Q: How does a small protein grip a surface where charged side chains sit among hydrophobic ones and exposed backbone? Any polar group it buries needs a new partner in place of water. Here the target is a coenzyme Q-binding protein COQ10 START domain-containing protein from Acidobacteriota, and the design is a 65-residue minibinder.

Target: MRHHYRSSQWLPYPVELVFAFFANPQNLPPLMPRWQKVRIEELRLTPPPPRPEQEERLKLRSVAAGEGTEMVISFRPVPFCPVRLPWDARITEFVWNEHFCDEQGRRGPFRSWKHCHWVEEEERDGKTGTRVTDDLTFSMRMGVLGEIGYWIAAKEQIASLFDYRQKTVAEILARFPLKTGDGQGPATAR

Starting binder: MKIKIKIFEYDYDYDDDDYRGIFLYFDDDEPPSIYMKGNHIEIKTDDKELKFTYDDDDLPALEYD

Structure prediction before any mutation:
Amino acid sequence: MRHHYRSSQWLPYPVELVFAFFANPQNLPPLMPRWQKVRIEELRLTPPPPRPEQEERLKLRSVAAGEGTEMVISFRPVPFCPVRLPWDARITEFVWNEHFCDEQGRRGPFRSWKHCHWVEEEERDGKTGTRVTDDLTFSMRMGVLGEIGYWIAAKEQIASLFDYRQKTVAEILARFPLKTGDGQGPATAR
Amino acid sequence: MKIKIKIFEYDYDYDDDDYRGIFLYFDDDEPPSIYMKGNHIEIKTDDKELKFTYDDDDLPALEYD
């Protein structure tokens, strides 16, 4: 059975900056709950198409994971677990300042997983900002047992993960916005 | 092309954790190909190929021309 999840968030930052933040795979681990201890174990980054022309003040140089990028992520499935599980991810769609999608590969907690990240300019309260939409389609492993687990736990857990992600993105961007020449990232604390 | 690399331990919340962040900058419109596994990094551009390994006890902050 295929499940859908969608959430959106408005951020008071230009589309180019918000897209660059999400398109950089190095920003993934900070956005996950800390108890999962998410880590990128292996990354084979395929370059995206050349970056579109930007205003001088928004000239961003951070890396971005283009279509065909593959990575292996590891995480702890429960708090304090000594065992880490692998999660294969691949970037399957990439359009500068519009959207990108990742899909689970052979290893991971789901039978199938596709997550698309959309950005678009949106005015709110007289300010120009960015609406970020997370559009997730997934299916559980284990047939009927997986569907029972979905209704008991996974549905709320996914919603909770995106709530955490939205709060964390807002905090990071408020403290460490990306700028041309500054080399900003979530972990370049001053 | 300039390439800046900074590797650091990430502590978002002043918790004991083992997060490691890698910050990569380049000043060209043509983004590089990157391979990372463990402490090994390879970066390939049209005119450069950089390969290095770092120690957990000596996290680099490097700049290449």

A: Every structure and binding effect here, however believable, is computed rather than measured. Each variant adds mutations to the template, the best binder so far.

Q: What do Lys6→Ile, Asp15→Asn and Met36→Arg do? Met36, on the binder's third strand, packs against target Leu43 and pairs with its backbone. Asp15 grazes target Arg34, and Lys6 has no steady partner.

A: The variant is predicted to bind worse, and its placement is uncertain. Arginine may be a poor match for a hydrophobic neighbour.

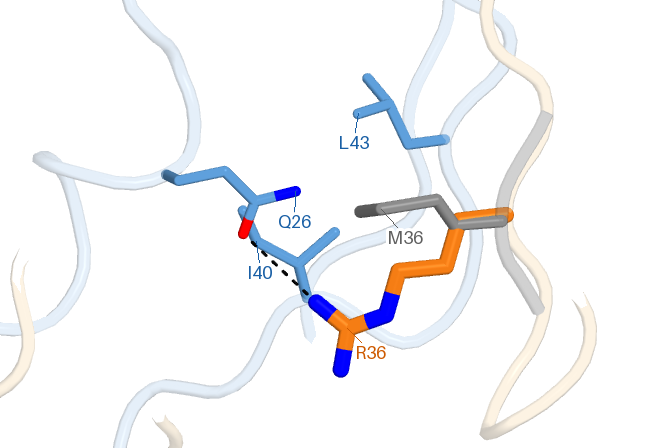
Met36→Arg is shown with the old side chain gray, the new one orange, and target Gln26, Ile40 and Leu43 blue. Dashes in these pictures mark polar contacts in a single prediction; a bond that most other predictions lack is treated as absent in the text.

Q: What about Phe23→Lys, Tyr25→Lys and Phe26→Ala on the second strand? Phe23 touches target Gly183, Gln184 and Thr188, Tyr25 target Arg61, and Phe26 target Val63.

A: Predicted binding is worse, with no reliable pose. Removing three rings probably costs packing surface.

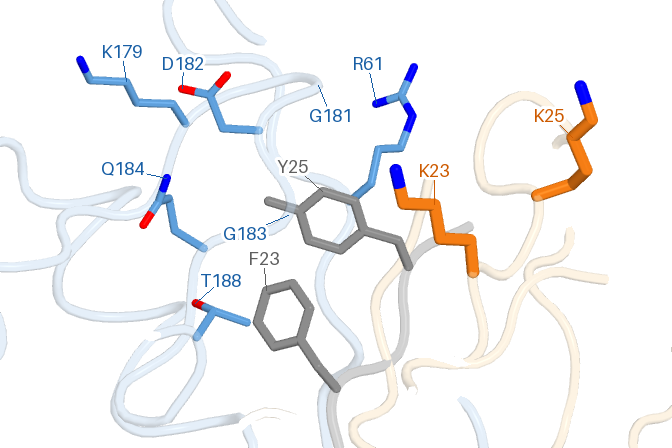
Phe23→Lys and Tyr25→Lys are overlaid on the template's pose near target Arg61, Gly183, Gln184 and Thr188.

Q: And Lys4→Leu with Met36→Gln? Only Met36 has a steady partner, target Leu43.

A: This is also predicted to bind worse, and it cannot be placed confidently. Glutamine is close to methionine in size, so its polarity may be the trouble.

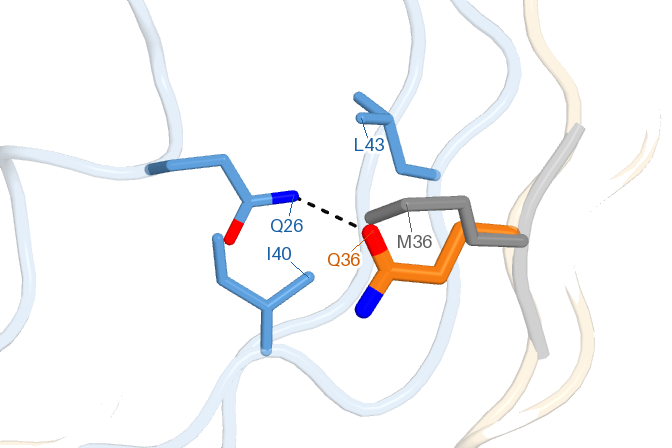
Met36→Gln appears beside target Gln26, Ile40 and Leu43.

Q: How do Phe8→Tyr and Ile22→Gln fare? The old side chains rest on target Ala187 and Gln26, respectively.

A: The variant is predicted to bind far worse. Both mutations add polarity at contacts, but without a dependable pose the cause stays open.

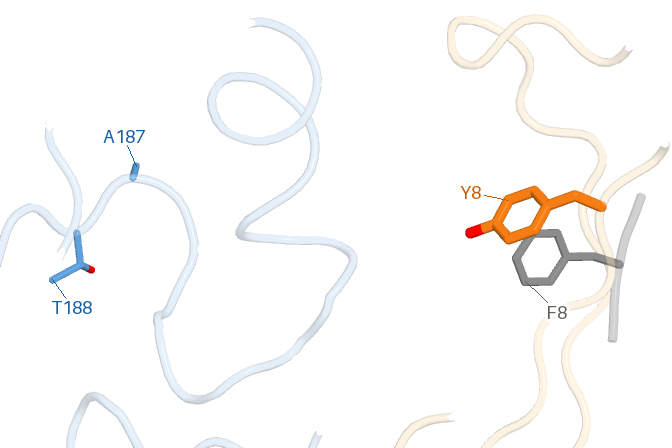
Phe8→Tyr is drawn with target Ala187 and Thr188.

Q: What of Phe26→Ala, Ser33→Thr and Met36→Tyr? Phe26 meets target Val63, Met36 meets target Leu43, and Ser33 brushes target Leu45 and Pro47.

A: Worse binding is predicted, with no settled arrangement. Two hydrophobic contacts change together, and either could be responsible.

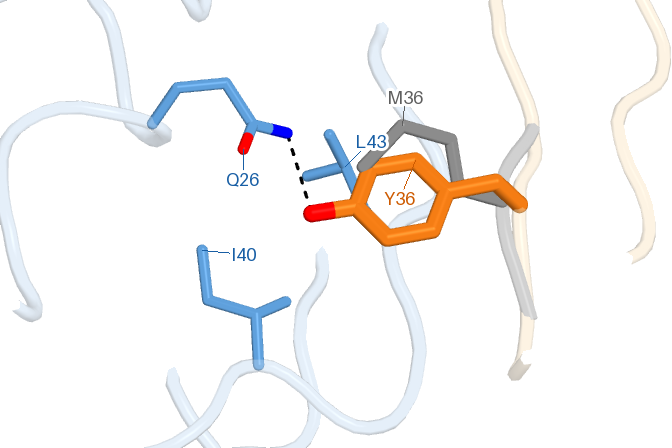
Met36→Tyr is shown near target Gln26, Ile40 and Leu43.

Q: And Tyr10→Phe with Lys37→Leu? Tyr10 lies against target Pro30, Pro186 and Ala187, and Lys37 against target Glu42.

A: This variant is predicted to bind far worse. Its pose is unclear, though losing a hydroxyl, or a positive charge beside glutamate, could matter.

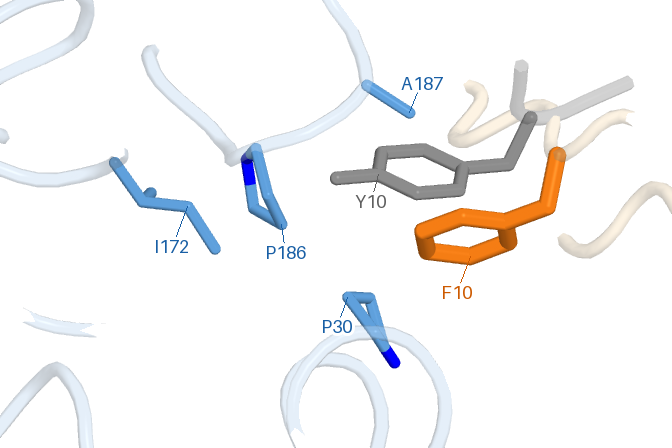
Tyr10→Phe is overlaid on the template's pose near target Pro30, Ile172, Pro186 and Ala187.

Q: What follows from Asp11→Met and Leu24→Ile? Asp11, in a loop, has no steady contact, while Leu24, on the second strand, touches target Val63.

A: The variant is predicted to bind far better and becomes the template. Ile24 keeps that contact and adds a backbone hydrogen bond to Val63, perhaps because β-branched residues favor strands. Binder Tyr12, Phe23 and Tyr25 gain packing with target Lys37, Gln26 and Leu60, respectively, though Asp13 and Phe23 lose packing with target Arg34 and Thr188. Met11 finds no partner but could contribute indirectly.

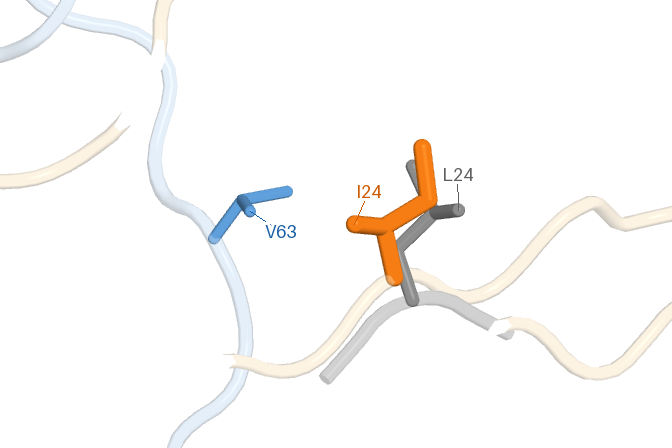
Leu24→Ile appears beside target Val63.

Q: From there, what about Phe26→Ser, Asp27→Glu and Met36→Tyr? Phe26 now packs against target Arg61 and Val63, Asp27 skims target Lys59 to Arg61, and Met36 still meets target Leu43.

A: It is predicted to bind worse. Ser26 retains a backbone bond to target Arg61 but loses the ring's packing. That may outweigh the new contacts of Glu27 with target Arg61 and Tyr36 with target Ile40.

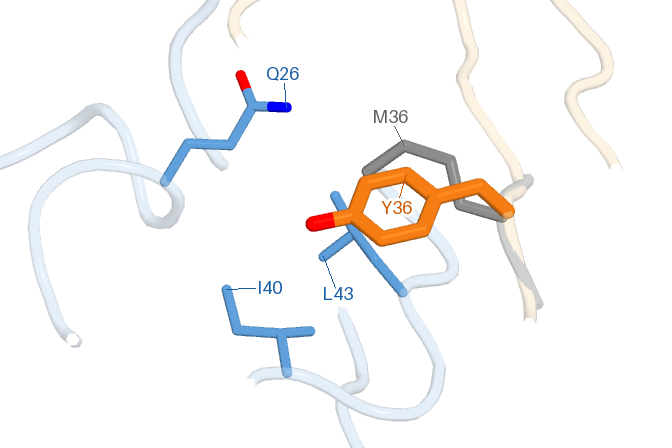
Met36→Tyr is drawn among target Gln26, Ile40 and Leu43.

Q: And Ile24→Phe with Asp29→Gln? Ile24 pairs with target Val63, and Asp29 grazes target Pro50.

A: Predicted binding is far worse. Phe24 keeps both the bond and the packing, and Gln29 brushes target Arg51, so local contacts explain little. Binder Tyr10, Tyr12 and Tyr25 each lose packing, suggesting that the bulkier ring disturbs the wider fit.

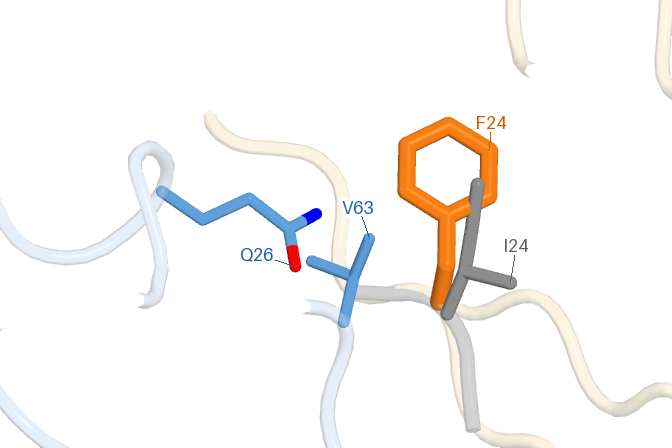
Ile24→Phe is shown with target Gln26 and Val63.

Q: How about Phe26→Leu, Asp27→Glu and Pro32→Ala? Phe26 covers target Arg61 and Val63, while the two loop residues touch the target only lightly.

A: The variant is predicted to bind worse. Leu26 hardly reaches target Arg61 and loses the backbone bond, while Glu27 and Ala32 stay marginal. Binder Asp17 also loses its salt bridge to target Arg76. Hydrophobicity alone may not suffice at position 26.

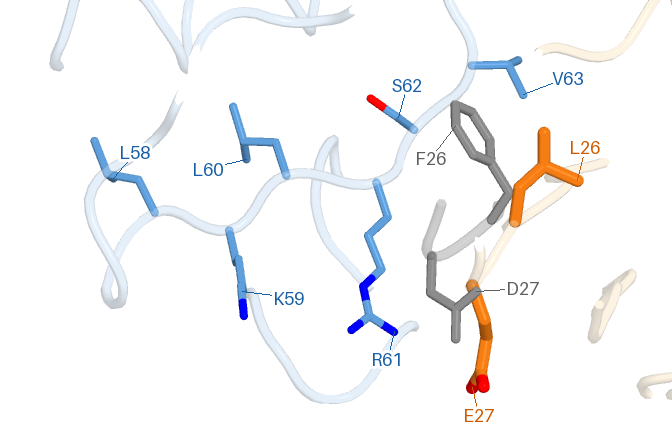
Phe26→Leu and Asp27→Glu appear along target Leu58 to Val63.

Q: What do Phe26→Trp, Pro32→Leu and Met36→Val do? Phe26 and Met36 have the same partners as before, and Pro32 skims target Leu45, Pro47 and Val63.

A: Far worse binding is predicted. Both strand positions keep their backbone bonds, but Trp26 trades packing against target Arg61 for Ser62, and Val36 stops packing against target Leu43, probably for lack of reach. Leu32 remains peripheral.

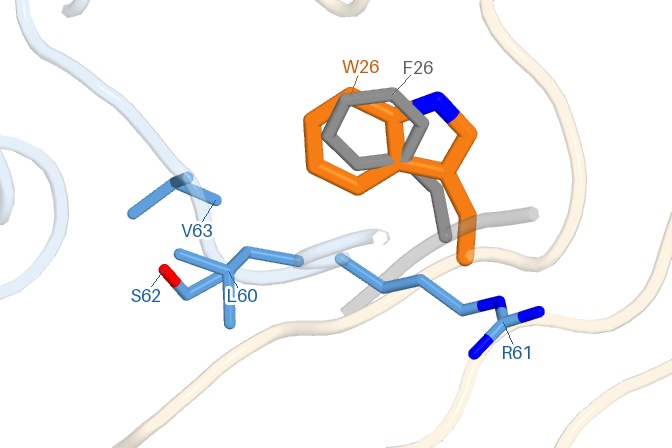
Phe26→Trp is drawn beside target Leu60 to Val63.

Q: And Phe8→Ile with Asp18→Gly? Phe8, on the first strand, now only grazes target Ala189, and loop residue Asp18 has no steady partner.

A: This variant is predicted to bind better and becomes the template. Ile8 makes no steady contact and Gly18 just brushes target Arg39, so the benefit may be indirect. Binder Lys37 gains a salt bridge to target Glu42, while Tyr10 loses contacts with target Gln26 and Pro186.

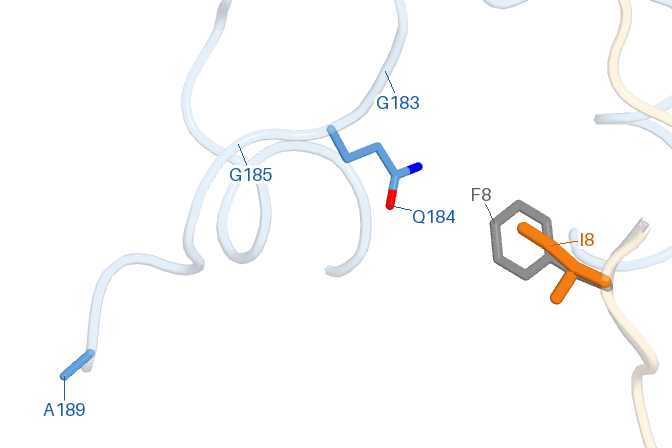
Phe8→Ile is shown near target Gly183, Gln184, Gly185 and Ala189.

Q: What about Ile24→His with Phe26→Gln? The old residues pair with the backbone of target Val63 and Arg61, respectively, and pack against them.

A: It is predicted to bind far worse, with no trustworthy pose. Polar side chains probably cover the target's valine poorly.

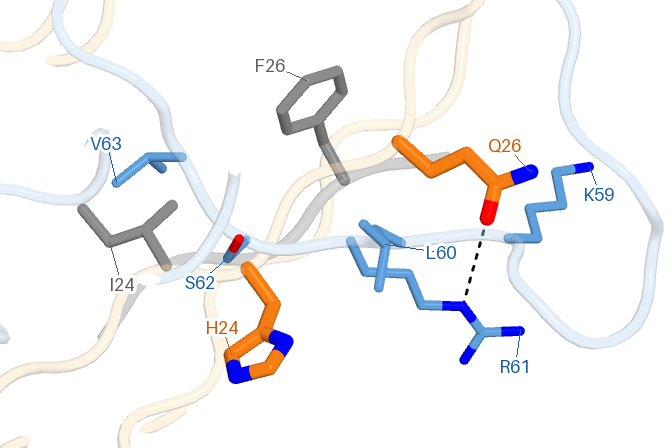
Ile24→His and Phe26→Gln appear along target Lys59 to Val63.

Q: How do Lys6→Glu, Ile22→Pro and Glu30→Pro fare? Lys6 has no steady partner, Ile22's backbone bonds to target Gln26, and Glu30 grazes target Pro50.

A: Better binding is predicted, so all three enter the template. Pro22 packs against target Gln26, while the other two make no steady contact. Binder Asp27 gains a backbone hydrogen bond to target Arg61, and Asp29 a salt bridge to it, perhaps because the adjacent proline stiffens their loop. In exchange, binder Pro31 loses packing with target Pro47 and Pro48, and binder Lys37 loses its salt bridge.

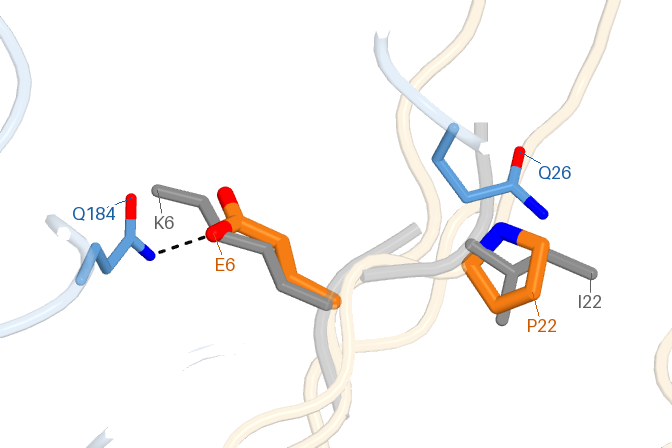
Ile22→Pro and Lys6→Glu are drawn with target Gln26 and Gln184.

Q: And Phe26→Trp with Asp28→Leu? Phe26 still lies against target Arg61 and Val63, and Asp28 forms a salt bridge with target Arg57.

A: The variant is predicted to bind far worse, and the binder shifts. Trp26 keeps its backbone bond but packs against target Pro48 and Val63, and Leu28 has no steady partner. Binder Met11 and Tyr12 lose contacts with target Arg34, Lys37 and Val38. Either the larger ring or the missing charge could be the cause.

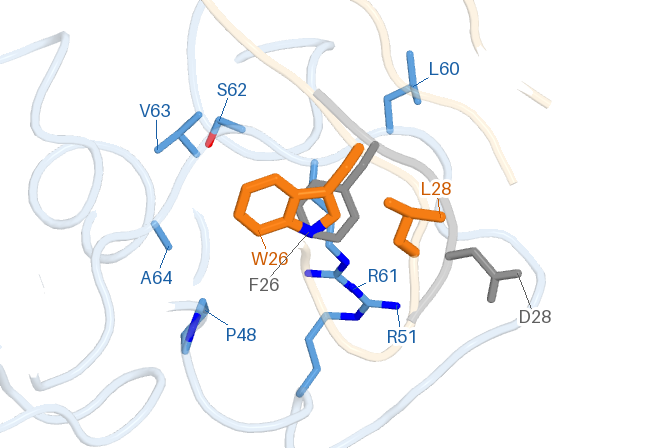
Phe26→Trp and Asp28→Leu are shown near target Pro48, Arg51, Arg61 and Val63.

Q: Which design comes out best overall?

A: The template carrying Lys6→Glu, Phe8→Ile, Asp11→Met, Asp18→Gly, Ile22→Pro, Leu24→Ile and Glu30→Pro is predicted to bind far better than the start, with a confidently modelled interface.

Its sequence: MKIKIEIIEYMYDYDDDGYRGPFIYFDDDPPPSIYMKGNHIEIKTDDKELKFTYDDDDLPALEYD

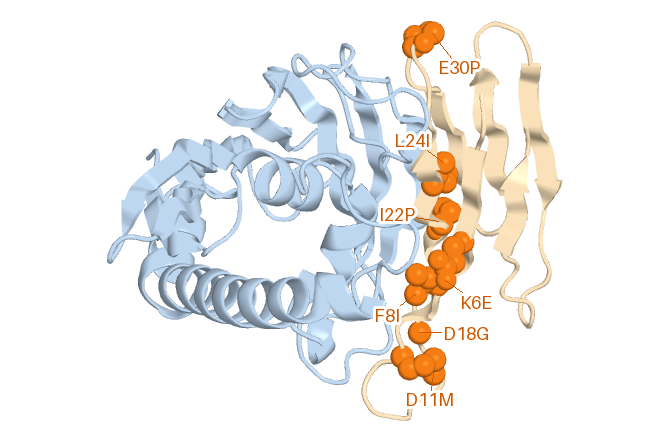
The final complex shows the target pale blue, the binder pale orange and the mutated side chains as orange spheres.

Q: What does this target want from a binder?

A: The predictions favor backbone pairing backed by hydrophobic packing. Binder Ile24 and Phe26 pair with target Val63 and Arg61, while binder Ile34, Met36 and Gly38 pair with target Leu45, Leu43 and Glu41. The preferred side chains appear to be β-branched at 24, a phenyl ring at 26, and long, flexible and nonpolar at 36, though no mutation is tested alone.

Around these, binder tyrosines 10, 12, 19, 25 and 35 add packing, and loop aspartates 15, 17, 28 and 29 meet the target's lysine and arginines. The predictions argue against rings at 24, against smaller, larger or polar replacements at 26, and against polar, aromatic or short side chains at 36.